# Fitting a Nanobody to an EthD Family Reductase

A cysteine sits beside tyrosine, histidine and acidic residues in a largely helical patch of the EthD family reductase from Haliea sp. SAOS-164, our nanobody's target. All structures and binding changes described here are computed predictions, not laboratory observations.

Target sequence: MKMLAFFRRRADLSPEEFRHYYEAHHAPLALQLFPYLKGYRRNYVRRDQTHRRASGEAFASALDYDVITEITFASPRDYARMQADMADPAIRDRVVADEQCFMDRDATVVLLVEEEPAFPDTTAG

Starting nanobody: QVQLVESGGGLVQAGGSLRLSCAASGSFIIDLRRGWYRQAPGKERELVAAISGDGSTKYADSVKGRFTISRDNAKNTVYLQMNSLKPEDTAVYYCNFRGYVLISGRLRLQDYWGKGTPVTVSS

Backbone model:
């Protein structure tokens, strides 16, 4: 099971300040609180590239997120455990307070996704 | 709660060098960025050099290759080594510290500024 979380930086932070806070403070906190996660990957949107629509038109302001975080669970039980832990005020309040330091929480989108398996590798293993 | 004290400014001949220091005191904070800005008479304050909490650096194009920013975490001090100084480097240099401090039990993003240290480069 996989969730995709889309985060926008606080307006008063640069992309570099946002990335530093996330990597140095928020990501370690998340792994401490949710040690059962199978995967926790942060994919930062590149700012030195022009993003384009399929038509070729430049697209700078249509997707205003700084990072797409992949959260992977080994089982539906671990997904349910994270939902239960986020309902616990002792855990939730720590997560929310830390997020308020660096992200625009009103812009946050979290999607539970269905991931299709990779195509089979034809190399004998 | 953070106090910044700059030192090392003064008068120097073109081609010379100066080393600016900025010592910080106060409560523990999360450190996002420290930097040096300068303001010449009649001009807006501009970034000269910055160093992030992870050690990465950024320089204004006008000072690249001549100025070096560094930090000493044990002394809570940031430095600006200024080499090959030019008359156009004449300005008041300001230390800036940007990070989080604890205010009323919450981390608040703050910018602290030093009083400024004058640098004059004569031809």

Numbering is sequential along each chain. Each round mutates the running best binder, beginning with this one, in its antigen-binding loops (CDRs).

## Round 1

In CDR3, Tyr100 rests against target Tyr21 and Cys101 and hydrogen-bonds to the cysteine's backbone, while Arg106 hydrogen-bonds to target Gln100. What happens on changing Tyr100 to Met and Arg106 to Tyr?

Result: The pair is computed to be strongly unfavorable. No reliable binding arrangement emerges, possibly because methionine lacks tyrosine's ring and hydroxyl, though either mutation could be responsible.

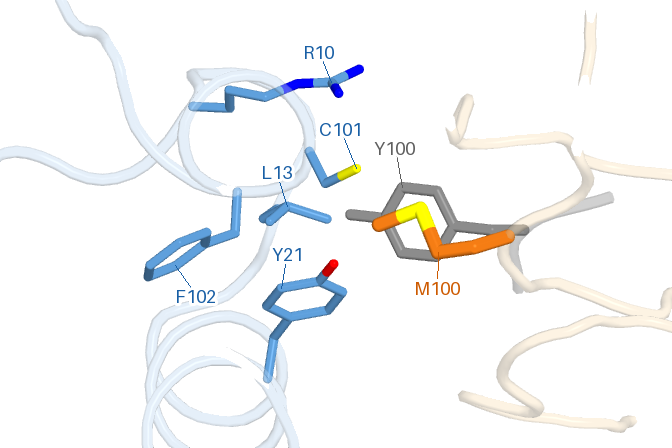
Tyr100 to Met, with the old side chain gray, the new orange, and target Arg10, Leu13, Tyr21, Cys101 and Phe102 blue. These views use one predicted model apiece and draw its polar contacts as dashes; the discussion ignores those that don't recur across predictions.

## Round 2

CDR3's Leu109 grazes target Arg10, Asp12 and Leu13. What about Leu109 to Tyr with Tyr100 to Phe, which keeps a ring for target Tyr21?

Result: This too is computed to be highly unfavorable, and the binder cannot be placed with confidence. The missing hydroxyl at 100 may matter, or Tyr109 may crowd the target.

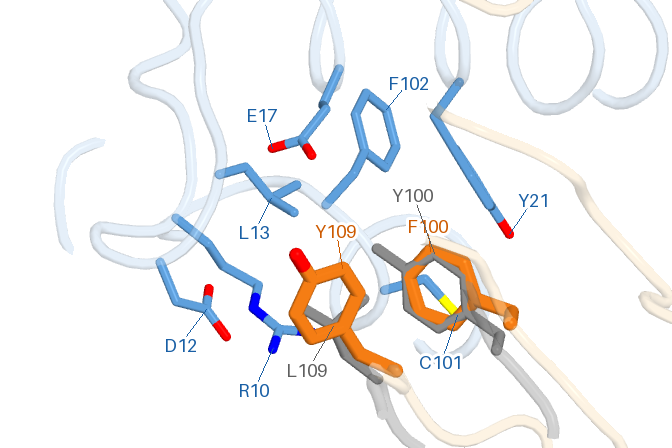
Tyr100 to Phe and Leu109 to Tyr, near target Arg10, Asp12, Leu13, Tyr21 and Cys101.

## Round 3

CDR1's Arg33 forms a salt bridge with target Glu17. How does Arg33 to Tyr fare alongside Tyr100 to Gly, opposite target Cys101?

Result: The combination is computed to be strongly unfavorable, leaving the complex uncertain. Removing both a positive charge and a ring probably sacrifices electrostatic attraction and packing together.

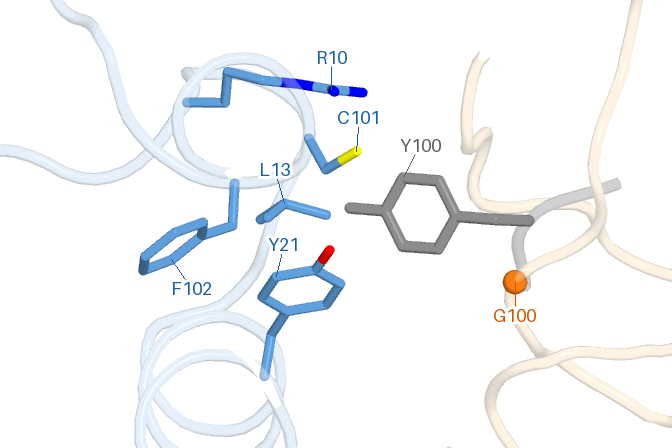
Tyr100 to Gly, near target Tyr21, Cys101 and Phe102.

## Round 4

CDR1's Ile30 lies against target Tyr21 and His25, and CDR2's Gly53 brushes target His20. What follows from Ile30 to Val and Gly53 to Ala?

Result: These mutations are computed to be favorable and enter the running best. Val30 keeps the same partners, while Ala53 now nestles against target His20, suggesting that its methyl group fills a small gap.

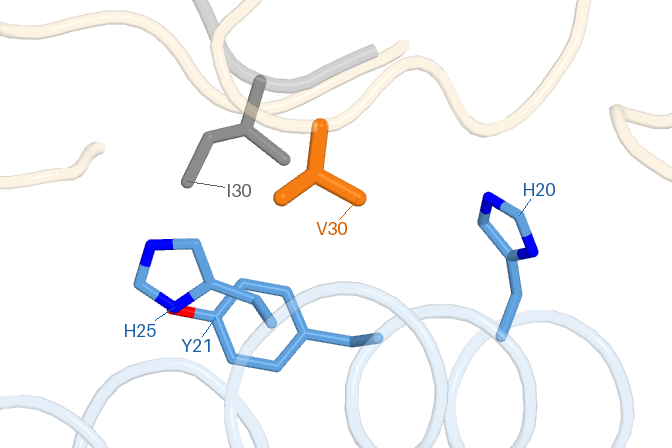
Ile30 to Val, beside target His20, Tyr21 and His25.

## Round 5

Val30 meets target Tyr21 and His25, and nearby Leu32 now leans on target Glu17 and His20. How do Val30 to Leu and Leu32 to Ile compare?

Result: Although both remain hydrophobic, the swap is computed to be very unfavorable, with no dependable structure. Shifting the side-chain branch points may spoil the fit against the helix.

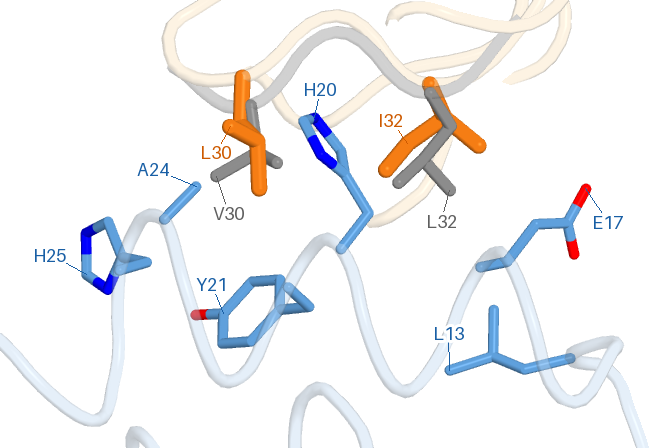
Val30 to Leu and Leu32 to Ile, near target Glu17, His20, Tyr21 and His25.

## Round 6

CDR1's Ile29 skims target His25, while CDR2's Ser52 has no lasting target partner. What do Ile29 to Gln and Ser52 to Asn do?

Result: The pair is computed to be favorable and is carried forward. Gln29 makes no consistent contact, and the longer Asn52 just reaches target Glu16. Such faint contacts do not explain the gain.

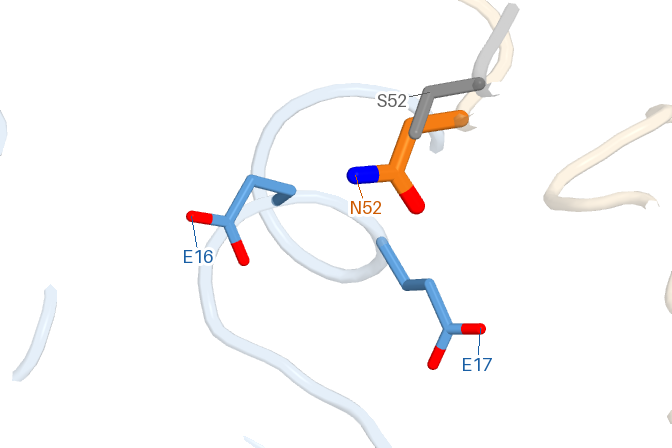
Ser52 to Asn, beside target Glu16 and Glu17.

## Round 7

CDR1's Asp31 lightly touches target His20. What if we change Asp31 to Gln and, opposite target Tyr21 and Cys101, Tyr100 to Val?

Result: The effect is computed to be strongly unfavorable. Val100 retains the packing but loses the hydrogen bond, and binder Leu107 leaves target Tyr21 and His25, where it had settled. These losses apparently outweigh new contacts, including binder Arg98's salt bridge to target Asp12.

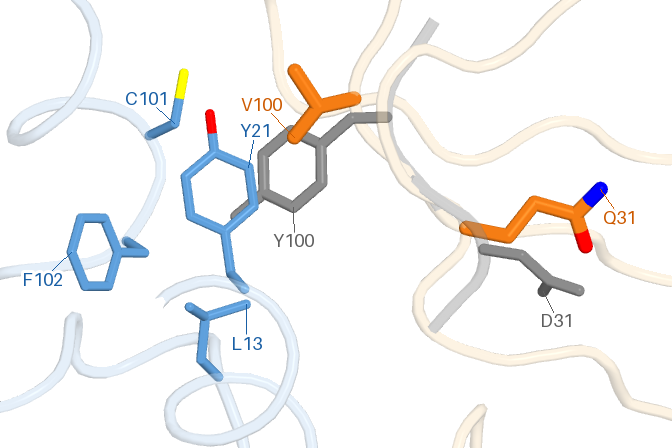
Tyr100 to Val and Asp31 to Gln, with target Leu13, Tyr21, Cys101 and Phe102.

## Round 8

CDR2's Ser56 grazes target Glu16, and Arg106 by now only brushes target Ala97. What comes of Ser56 to Leu and Arg106 to Lys?

Result: This is computed to be unfavorable. Neither new residue holds a target contact, although binder Leu107 gains packing against target Cys101. The cause is unclear.

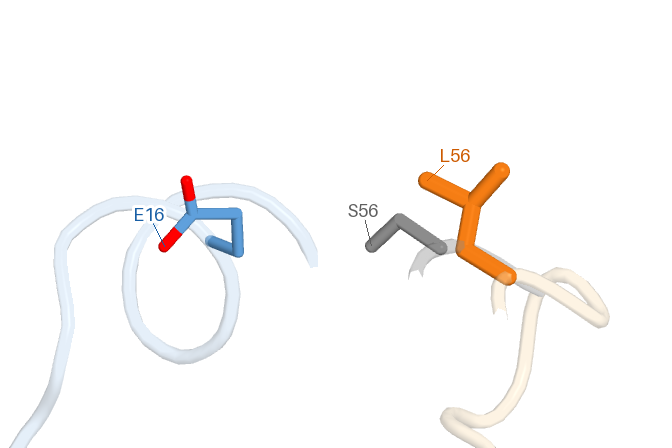
Ser56 to Leu, beside target Glu16.

## Round 9

Asn52 skims target Glu16, and Ala53 sits against target His20. What happens on returning Asn52 to Ser and Ala53 to Gly?

Result: The reversal is computed to be highly unfavorable. Ser52 loses touch, Gly53 scarcely reaches target His20, and binder Leu107 trades target Tyr21 and His25 for Cys101. Looser packing along the helix is a plausible cause.

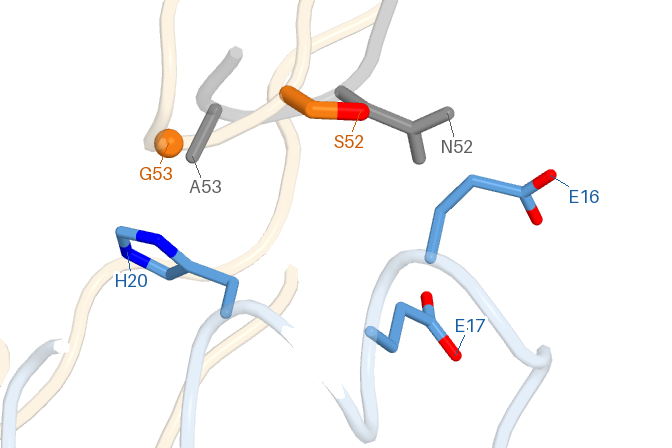
Ala53 to Gly and Asn52 to Ser, near target Glu16, Glu17 and His20.

## Round 10

What if Ala53 to Gly, at target His20, comes instead with Arg106 to Val, at the light contact with target Ala97?

Result: The change is computed to be unfavorable, though less so than in round 9. Packing against target His20 fades again, Val106 finds no partner, and binder Leu107 leaves target Tyr21. This suggests that alanine's methyl helps, although no round isolates it.

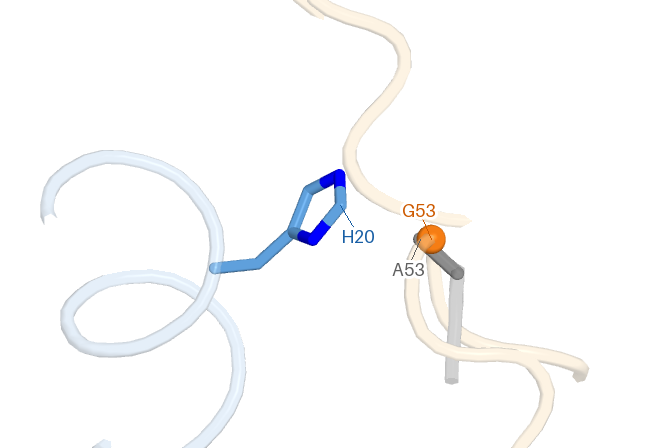
Ala53 to Gly, beside target His20.

## Round 11

Ser56 borders target Glu16, and Tyr100 still engages target Tyr21 and Cys101. How do Ser56 to Gln and Tyr100 to His fare?

Result: Together they are computed to be very unfavorable, yielding no trustworthy placement. Histidine is aromatic and can donate a hydrogen bond, but may be too short to replace tyrosine.

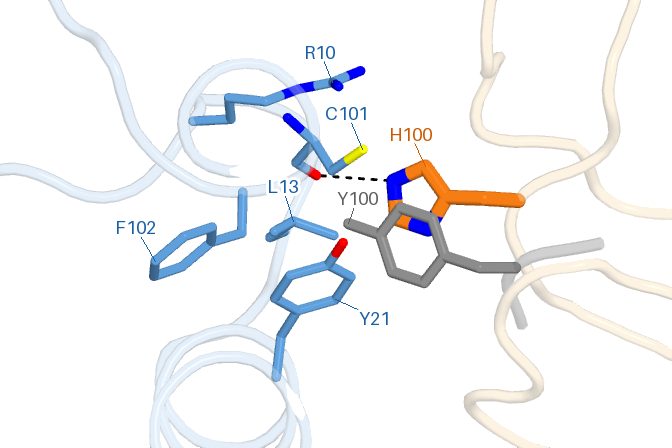
Tyr100 to His, near target Tyr21, Cys101 and Phe102.

## Round 12

Asp31 brushes target His20, while CDR3's Arg108 has no regular target contact. What about Asp31 to Glu and Arg108 to Gln?

Result: The pair is computed to be favorable and joins the running best. Glu31 hydrogen-bonds through its own backbone to target His20, and Gln108 remains unengaged. The benefit may reflect loop positioning more than direct side-chain contact.

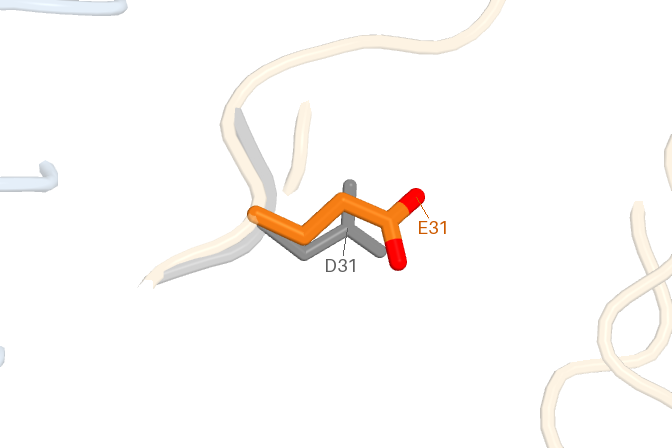
Asp31 to Glu, with no target residue near enough to be drawn.

## Round 13

With Ser56 beside target Glu16 and Tyr100 against target Tyr21 and Cys101, what follows from Ser56 to Arg and Tyr100 to Asn?

Result: The outcome is computed to be strongly unfavorable. Arg56 approaches the similarly charged target Arg19, Asn100 keeps only target Tyr21, and binder Leu107 shifts from target Tyr21 and His25 to Cys101. Repulsion and the lost hydrogen bond could both contribute.

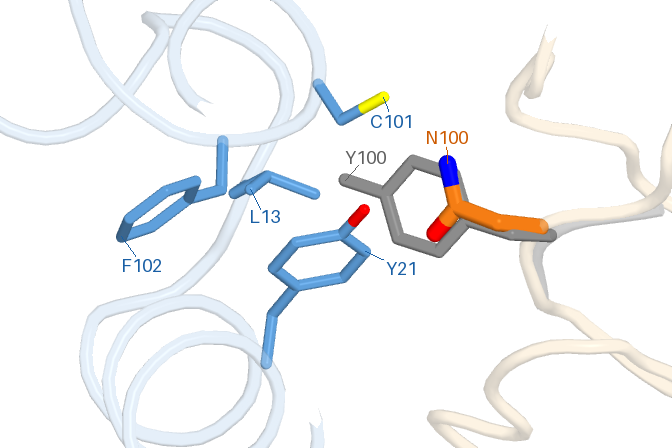
Tyr100 to Asn, near target Leu13, Tyr21, Cys101 and Phe102.

## Round 14

Glu31's backbone bonds to target His20, and Leu109 skims target Arg10, Asp12 and Leu13. What do Glu31 to Met and Leu109 to Lys bring?

Result: They are computed to be highly unfavorable. Met31 keeps the backbone bond, while Lys109 lies against target Asp12 and Leu13, adding a salt bridge and hydrogen bond to the aspartate. However, binder Arg33 loses its bridge to target Glu17, and binder Arg98 loses its hydrogen bond to target Asp12 and its packing against Glu17. The lysine may displace better interactions than it creates.

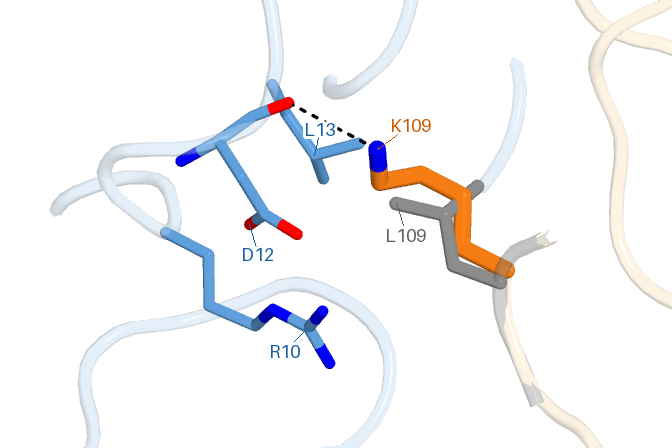
Leu109 to Lys, beside target Arg10, Asp12 and Leu13.

## Round 15

Arg33 pairs with target Glu17, and Asn52 grazes target Glu16. What happens with Arg33 to Gly and Asn52 to Ser?

Result: This is computed to be strongly unfavorable. Both positions disengage, and binder Leu107 again exchanges target Tyr21 and His25 for Cys101. Losing charge complementarity probably contributes.

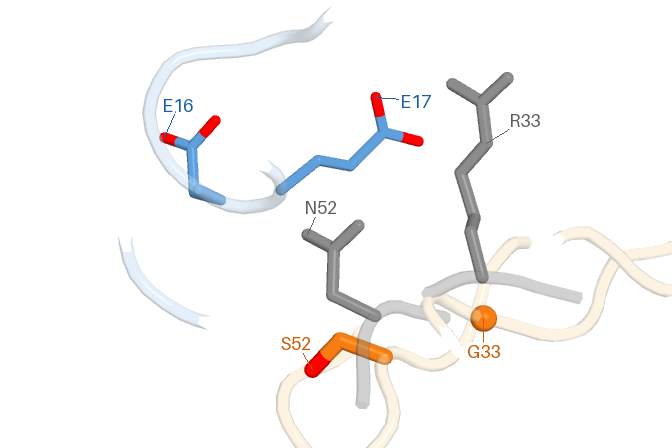
Arg33 to Gly and Asn52 to Ser, near target Glu16 and Glu17.

## What this target wants

The overall best comes from round 12 and carries Gln29, Val30, Glu31, Asn52, Ala53 and Gln108. Relative to the start, this set is computed to be strongly favorable, with a confidently modelled interface.

Final nanobody: QVQLVESGGGLVQAGGSLRLSCAASGSFQVELRRGWYRQAPGKERELVAAINADGSTKYADSVKGRFTISRDNAKNTVYLQMNSLKPEDTAVYYCNFRGYVLISGRLQLQDYWGKGTPVTVSS

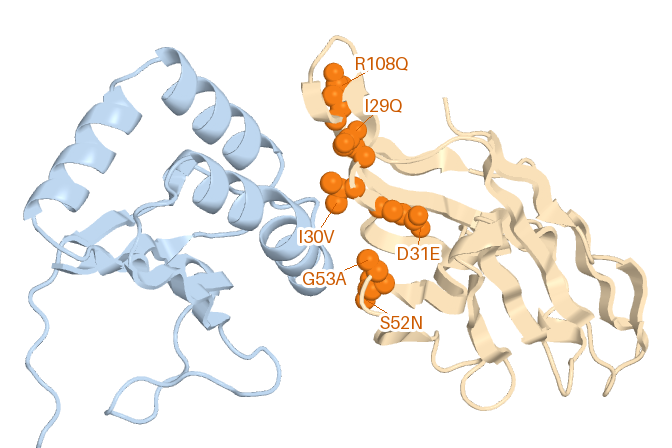
The final complex, with the target pale blue, the binder pale orange and mutated side chains as orange spheres.

The predictions favor tyrosine at binder position 100, where it packs against target Tyr21 and Cys101 and hydrogen-bonds to the latter's backbone. Every replacement fares much worse, though always alongside another mutation. They also favor positive Arg33 and Arg98 facing target Glu17, with Arg98 reaching the backbone of target Asp12.

Around the target's rings, the preferred design sets hydrophobic Val30 and Leu107 against target Tyr21 and His25, and offers target His20 both the small Ala53 and the backbone of Glu31.

The predictions discourage rebranching binder positions 30 and 32 together, glycine at 53, positive charge near target Arg19, and new salt bridges gained at the expense of the existing arginine contacts.